Nanobody variants against a bacterial DNA base-flipping protein

The target was a bacterial DNA base-flipping protein: MSEPDNFRQRVFQIIAAIPTGQVTTYGNVAQLAGSPRAARQVGGVLKKLPEGSTLPWHRVINRHGEISLQGEDFKRQRQALLAEGIVFKKGKVDLEKYGWKW

The starting nanobody, numbered sequentially along its chain, was: EVQLVESGGGLVQAGGSLRLFCAASGFTISPYLTAWLRQAPGKRREWVAMILTDGTTVYADSVKDRFTISRDNAKNTVSLQMNSLKPEDTAIYFCAAIEVVGGQVIGPYDHWGQGTQVTVSS

In silico complex, binder last:
């Protein structure tokens, strides 16, 4: 398995481990996957997920506590987080309250 | 039946060591990411250590350099070596397993065992 496939697999596994009702950031996923400067690449991996994926990609947001996606993808992610009991204030998730803590 | 069974807990003095074991039965552990979590009285369950299918390990900051997670595919087990134990490490320890293939969660995160108690006295 090539190096890009190894990173992709690590990203999938890390995201699968995020508990319901909690969130993390693209940067934190990249760091846990062993490539701390690869936050943009995490986003690219998630963008290529097929529709109907059971991976909880919706639990990954940006470092400001915001959904970085637009349009239909923004709506899907926001609805999924709301369904898990996450509250938005002024468009932001409180990372102190809902952040996946290690 | 599919289950994870934790063992190796006990009472130990601060500064001591314990080794926990997680044995899988009814399924093969190797295609799963596996993790140790812990829950102290009155606190929520927290991640302690994780070993990915490629052998990459991840640790909580509070246990880094003191705990080591490892997997023995031949024995179908995952273990947690805990050194330099502190009273704040007192908790019930659980193992968990998740299988992810092609961006899909196949095996559920809730393959949780019953847990094993670790008590660290001062």
């Amino acid at each position: 398995m090539s190096e890009p496939d190894n990173f992709r697999q690590r990203v999938f596994q890390i995201i699968a481990a995020i508990p319901t009702g909690q969130v993390t950031t693209y940067g934190n996923v990249a760091q846990l996957a062993g490539s701390p400067r690869a936050a943009r690449q995490v986003g690219g991996v998630l963008k290529k997920l097929p529709e109907g994926s059971t991976l909880p990609w919706h639990r990954v947001i940006n470092r400001h506590g915001e959904i970085s996606l637009q349009g239909e993808d923004f709506k899907r992610q926001r609805q999924a987080l709301l369904a898990e009991g996450i509250v938005f204030k002024k468009g932001k998730v409180d990372l102190e309250k809902y952040g996946w803590k290690w | 039946e599919v289950q994870l069974v934790e063992s190796g807990g006990g009472l130990v003095q601060a500064g001591g060591s314990l080794r926990l074991f997680c044995a899988a039965s009814g399924f093969t552990i190797s295609p799963y990411l596996t993790a140790w979590l812990r829950q102290a009285p009155g606190k929520r369950r927290e991640w302690v250590a994780m070993i990915l299918t490629d052998g990459t390990t991840v640790y909580a900051d509070s246990v880094k350099d003191r705990f080591t997670i490892s997997r023995d595919n031949a024995k179908n087990t995952v273990s947690l070596q805990m050194n330099s134990l502190k009273p704040e490490d007192t908790a019930i320890y659980f193992c968990a397993a998740i299988e992810v293939v092609g961006g899909q969660v196949i095996g559920p995160y809730d393959h949780w065992g019953q847990g094993t108690q670790v008590t660290v006295s001062s």

All structures and binding outcomes described here were computed, and none was measured.

The first variant carried Leu52→Asp/Thr53→Asp in CDR2. Leu52 had rested against target Arg10, Gln13 and Ile14, while Thr53 touched and hydrogen-bonded to Gln13. The prediction was a large loss in affinity, and the starting design remained the parent sequence. No reliable binding pose emerged. Burying charge against the target helix was probably costly, although neither substitution could be blamed alone.

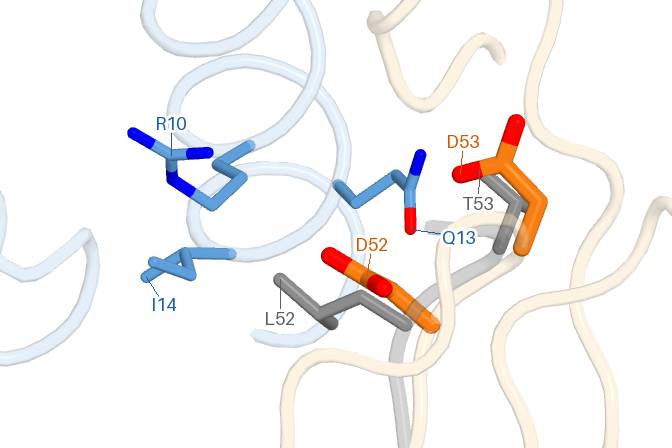
Leu52→Asp/Thr53→Asp overlaid on the parent pose, with old side chains gray, new ones orange, and target Arg10, Gln13 and Ile14 blue. Each close-up shows one of several predicted models, with close polar atoms joined by dashes; the description keeps to bonds found in a majority of the models.

Val105→Glu changed a CDR3 residue that lay against target Leu55 and hydrogen-bonded through its backbone to Thr54. Bearing this substitution, the binder was predicted to bind much less strongly. Glutamate kept the hydrogen bond but lost the Leu55 contact, suggesting that a charged side chain suited this nonpolar spot poorly.

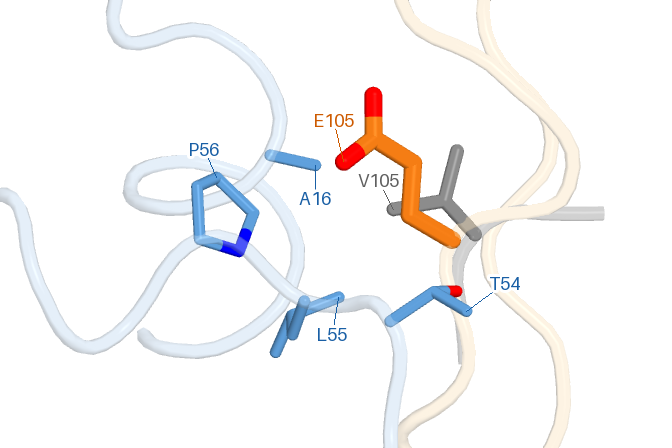
Val105→Glu beside target Ala16, Thr54, Leu55 and Pro56.

Ile98→Val shortened a CDR3 side chain that touched target Ala16. The computed effect on binding was strongly detrimental. Valine made no lasting target contact, although binder Met50 now reached target Ala17. Isoleucine's extra carbon was probably needed to span the gap to the small alanine.

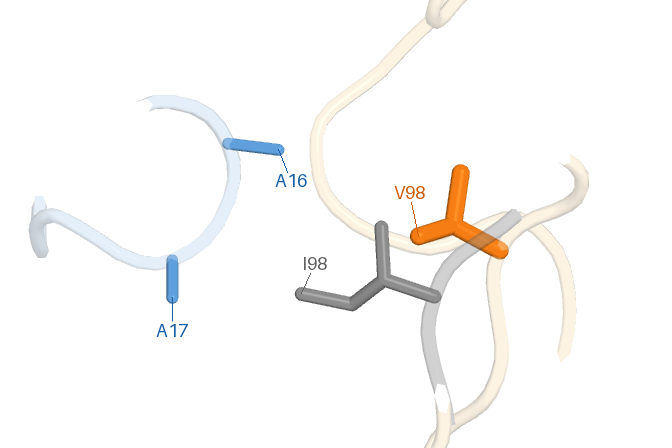
Ile98→Val with target Ala16 and Ala17.

Asp54→Leu replaced a CDR2 residue that lay against target Arg10 and formed a salt bridge with it. Relative to the parent sequence, it sharply lowered predicted affinity. The variant could not be placed on the target with confidence. Leucine cannot pair with arginine's positive charge, so the missing salt bridge was the likely cause.

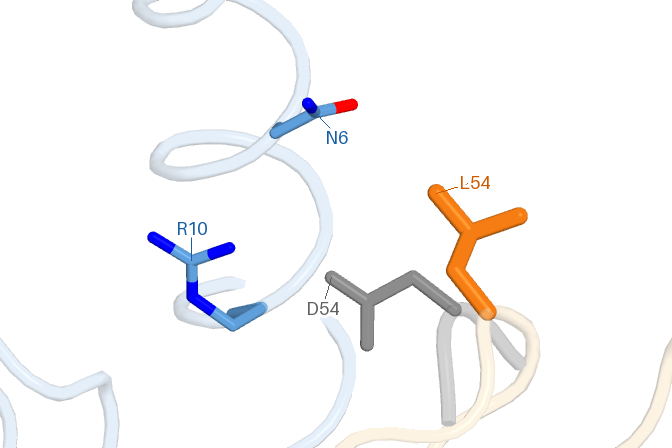
Asp54→Leu overlaid on the parent pose, near target Asn6 and Arg10.

Tyr59→Asn altered a CDR2 residue that only grazed target Trp102. The prediction showed no real difference in affinity, and the substitution was not kept. Asparagine was equally peripheral, while binder Met50 picked up target Ile14. Position 59 apparently contributed little to the interface.

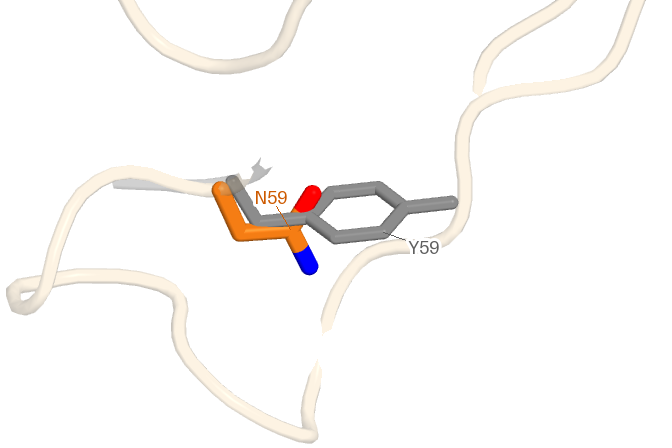
Tyr59→Asn, with no target residue near enough to draw.

Gly103→Leu added a side chain in CDR3, where glycine's backbone had hydrogen-bonded to target Ser53. With it, the binder was expected to bind less strongly. Leucine kept that bond and reached target Phe12, Leu49 and Pro50. Binder Trp47 gained target Pro19, but binder Val100 lost Phe12. The added bulk may have disturbed neighboring packing.

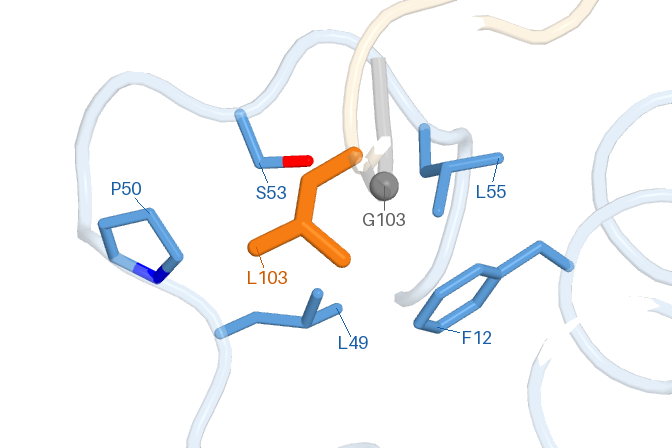
Gly103→Leu among target Phe12, Leu49, Pro50, Ser53 and Leu55.

Thr53→Ser/Val100→Ile changed two loops. Thr53 had touched and hydrogen-bonded to target Gln13, and Val100 had contacted target Phe12 and Gln13. The modelled effect on binding was detrimental. Serine kept the hydrogen bonds without the packing, while isoleucine added contact with target Ala16 and a backbone hydrogen bond to Gln9. These contacts did not reveal which substitution was responsible.

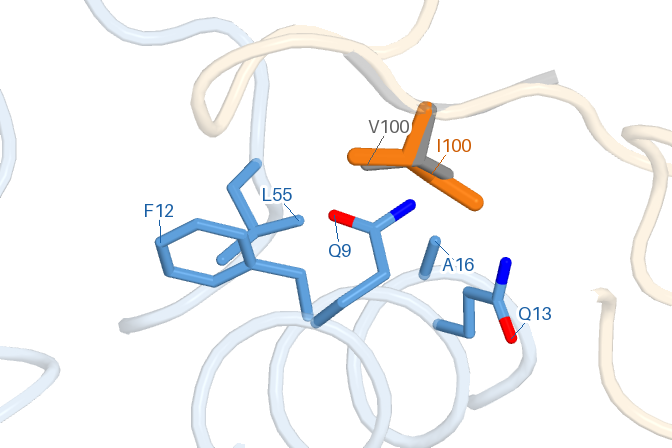
Val100→Ile with target Gln9, Phe12, Gln13, Ala16 and Leu55.

Leu52→Gln put an uncharged polar residue where leucine had met target Arg10, Gln13 and Ile14. Against the parent sequence, it greatly lowered computed affinity. No dependable pose was found. Together with the earlier aspartate variant, this suggested that position 52 needed a hydrophobic side chain, and that polarity was costly even without charge.

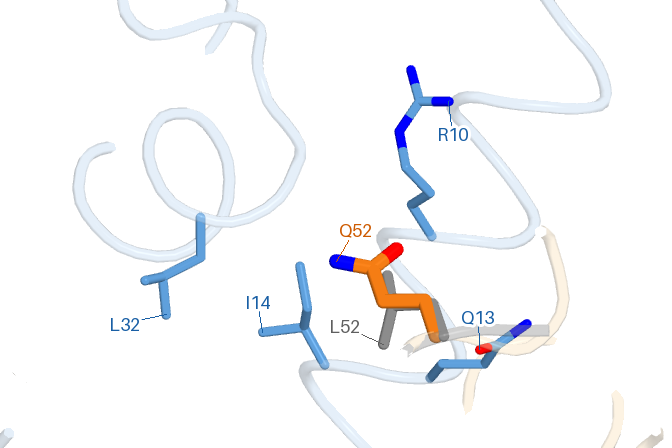
Leu52→Gln overlaid on the parent pose, with target Arg10, Gln13, Ile14 and Leu32.

Thr56→Glu/Ile98→Leu replaced residues that touched target Arg10 and Ala16, respectively. The prediction was a large loss in affinity. Glu56 formed a salt bridge with Arg10 and Leu98 contacted target Ala16 and Ala17, but binder Asp54 no longer packed against Arg10. Competition for the arginine or leucine's different branching could have been responsible.

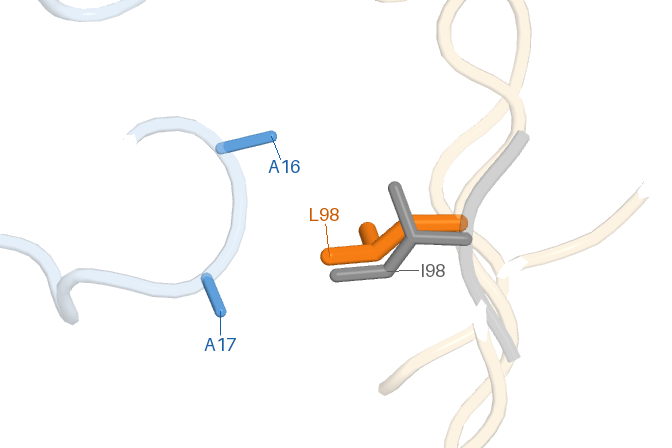
Ile98→Leu beside target Ala16 and Ala17.

Val58→Ile enlarged a CDR2 residue lying against target Leu32 and Trp102. The resulting binder was predicted to bind more strongly and became the parent sequence. Isoleucine kept both contacts and reached target Ile14, probably filling the hydrophobic patch more completely. Binder Trp47 also hydrogen-bonded to the backbone of target Ala17, while binder Met50 and Asp61 gained contacts with Ala17 and Trp102, respectively.

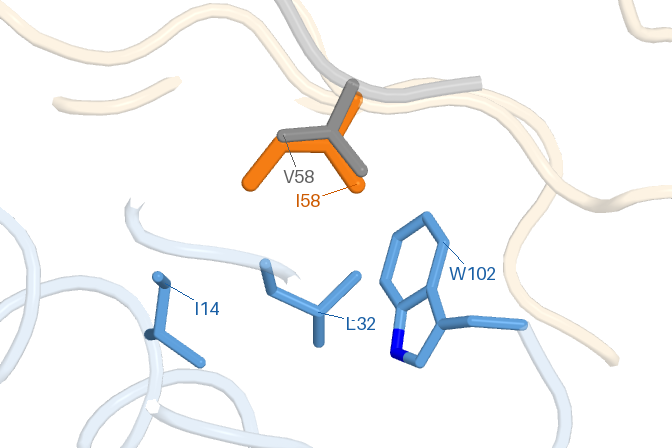
Val58→Ile among target Ile14, Leu32 and Trp102.

Gly103→Asp replaced the glycine whose backbone bonded to target Ser53. Its computed effect on binding was favorable, and it was carried forward. Aspartate contacted target Phe12, Pro50, Ser53 and Leu55, adding a side-chain hydrogen bond to Ser53 and a backbone pairing with Thr54. Binder Gln104 switched from the backbone of target Thr54 to that of Gly52, and the recent Trp47 and Asp61 gains disappeared. A compact polar residue seemed to fit this target loop well.

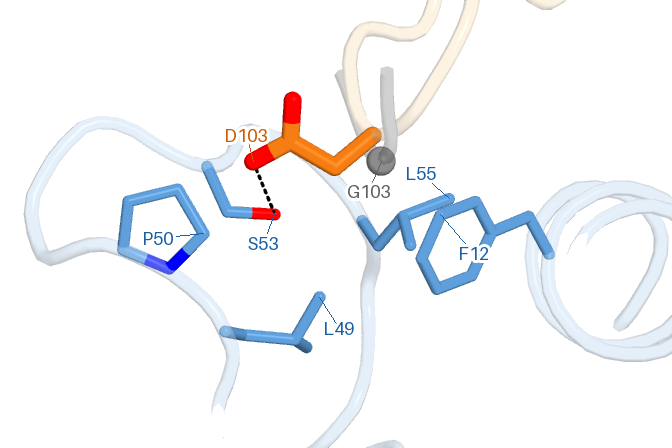
Gly103→Asp with target Phe12, Leu49, Pro50, Ser53 and Leu55.

Asp103→Leu exchanged that aspartate, with its bonds to target Ser53 and Thr54, for a nonpolar residue. With the new parent sequence as the baseline, predicted affinity fell steeply. Leucine gained target Leu49 but lost the side-chain bond to Ser53 and the pairing with Thr54. As before, hydrophobic bulk appeared to suit this position poorly.

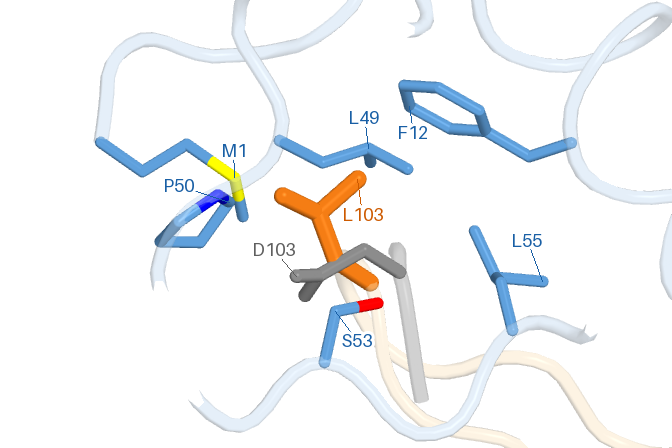
Asp103→Leu near target Phe12, Leu49, Pro50, Ser53 and Leu55.

Thr53→Gln/Ile58→Phe changed the threonine bonded to target Gln13 and the isoleucine seated among target Ile14, Leu32 and Trp102. The prediction pointed to much weaker binding. Gln53 lacked the side-chain hydrogen bond, and Phe58 retained only Leu32. Binder Thr56 and Ile98 also lost target Arg10 and Ala16, respectively. The ring may have been too large, but its effect was not isolated.

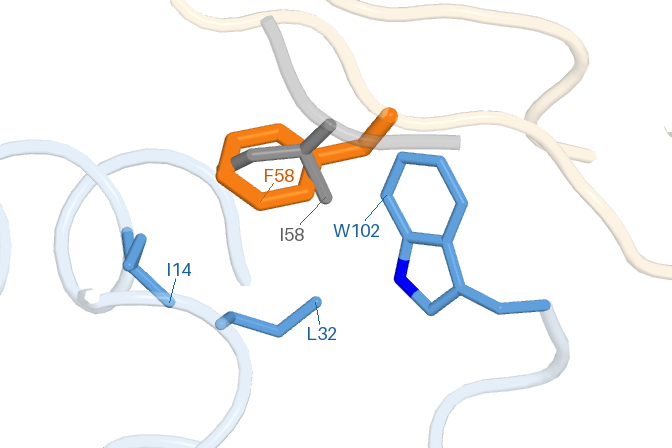
Ile58→Phe with target Ile14, Leu32 and Trp102.

Leu33→Pro/Thr56→Phe altered a CDR1 residue touching target Gln13 and a CDR2 residue touching target Arg10. Bearing both, the binder was expected to bind more strongly, and it became the parent sequence. Both contacts persisted, and Phe56 added target Ala33. Binder Asp103 traded packing on target Leu55 for a backbone pairing with it, while binder Val105 lost contact with Ala16 and Leu55. The ring may have covered more surface, or proline may have stiffened CDR1, so the credit belonged to the pair.

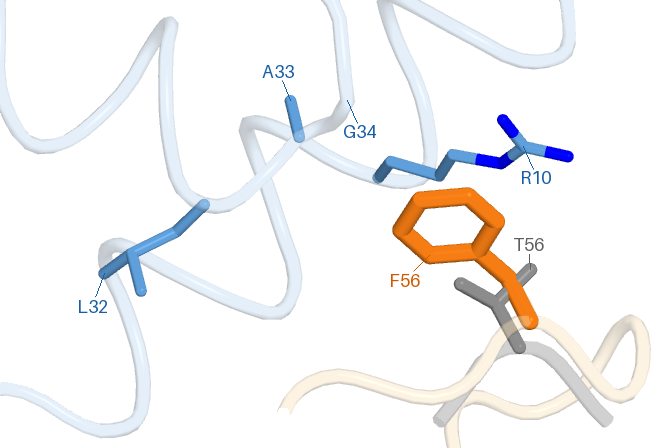
Thr56→Phe beside target Arg10, Leu32, Ala33 and Gly34.

Thr53→Ser, now on its own, removed a methyl group from the residue that touched and hydrogen-bonded to target Gln13. The modelled effect on binding was neutral, and threonine stayed. Serine preserved both hydrogen bonds and lost only the packing, suggesting that the hydroxyl mattered more than the methyl. This cast suspicion on Val100→Ile in the earlier pair, although the parent sequence had since changed.

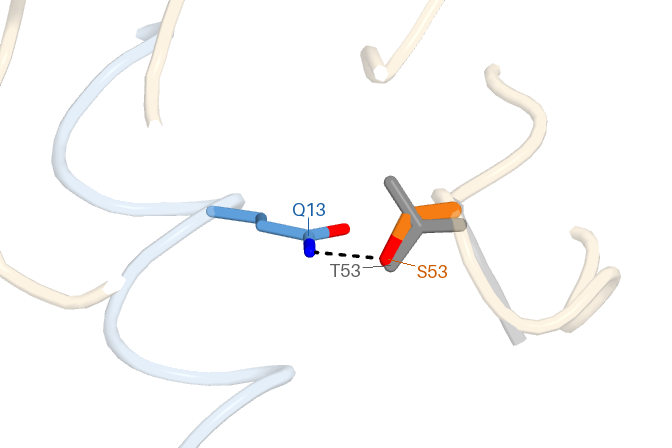
Thr53→Ser next to target Gln13.

Asp103→Asn removed the charge from a residue that touched target Phe12 and Pro50 and bonded to Ser53, Thr54 and Leu55. Predicted affinity stayed near baseline, so the parent sequence was retained. Asparagine kept the backbone bonds and added target Leu49 but lost the side-chain bond to Ser53, while binder Gln104 gained hydrogen bonds to Thr54. Compact polarity and backbone pairing therefore seemed more important than charge.

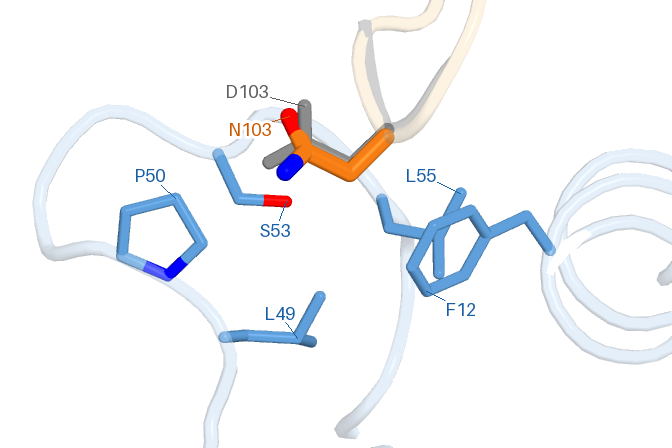
Asp103→Asn among target Phe12, Leu49, Pro50, Ser53 and Leu55.

Thr53→Asn/Val100→Asp replaced two residues touching target Gln13, the valine also lying against Ala16. The prediction was a large loss in affinity. Asparagine kept threonine's interactions, whereas Asp100 made no stable target contact. Binder Val101 reached Gln13, but framework residues Arg44, Glu46 and Trp47 lost contacts with target Gly99, Lys101 and Pro19, respectively. Charge at a nonpolar site was the likelier cause, though it was not tested alone.

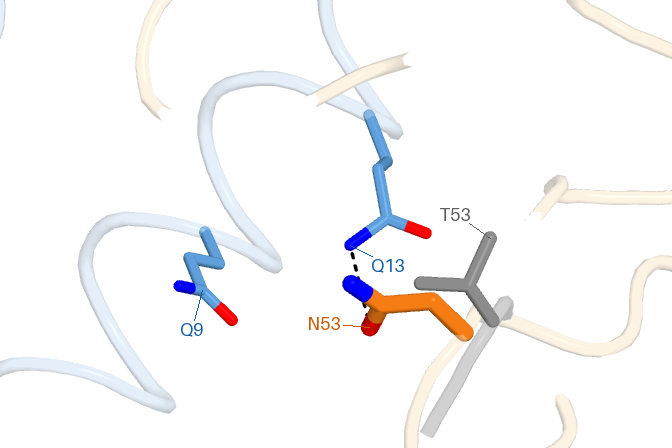
Thr53→Asn with target Gln9 and Gln13.

The best design overall carried Leu33→Pro/Thr56→Phe/Val58→Ile/Gly103→Asp. It had a confidently modelled interface and was predicted to bind far more strongly than the start: EVQLVESGGGLVQAGGSLRLFCAASGFTISPYPTAWLRQAPGKRREWVAMILTDGFTIYADSVKDRFTISRDNAKNTVSLQMNSLKPEDTAIYFCAAIEVVGDQVIGPYDHWGQGTQVTVSS

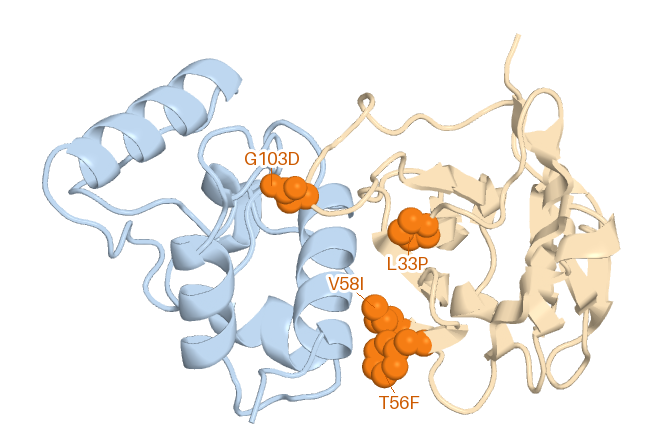
The final complex, with the target pale blue, the binder pale orange and side chains that differ from the start as orange spheres.

Overall, the predictions favored closely fitted hydrophobic side chains along the target helix spanning Arg10 to Ala17: binder Leu52, Ile98 and probably Val100, with Ile58 bridging target Ile14, Leu32 and Trp102. Binder Trp47 and Met50 also covered target Ala17 and Trp102 but were never varied. The preferred polar partners were Asp54 for target Arg10 and threonine or serine at position 53 for target Gln13. Along the target's Ser53 to Leu55 loop, the predictions favored aspartate or asparagine at binder position 103 and valine over glutamate at 105. Binder Pro33 and Phe56 were favored as a pair. The predictions argued against polar residues at 52, leucine at 54 or 103 and a shorter side chain at 98, and, from paired substitutions only, against an aromatic ring at 58 or an acid at 100.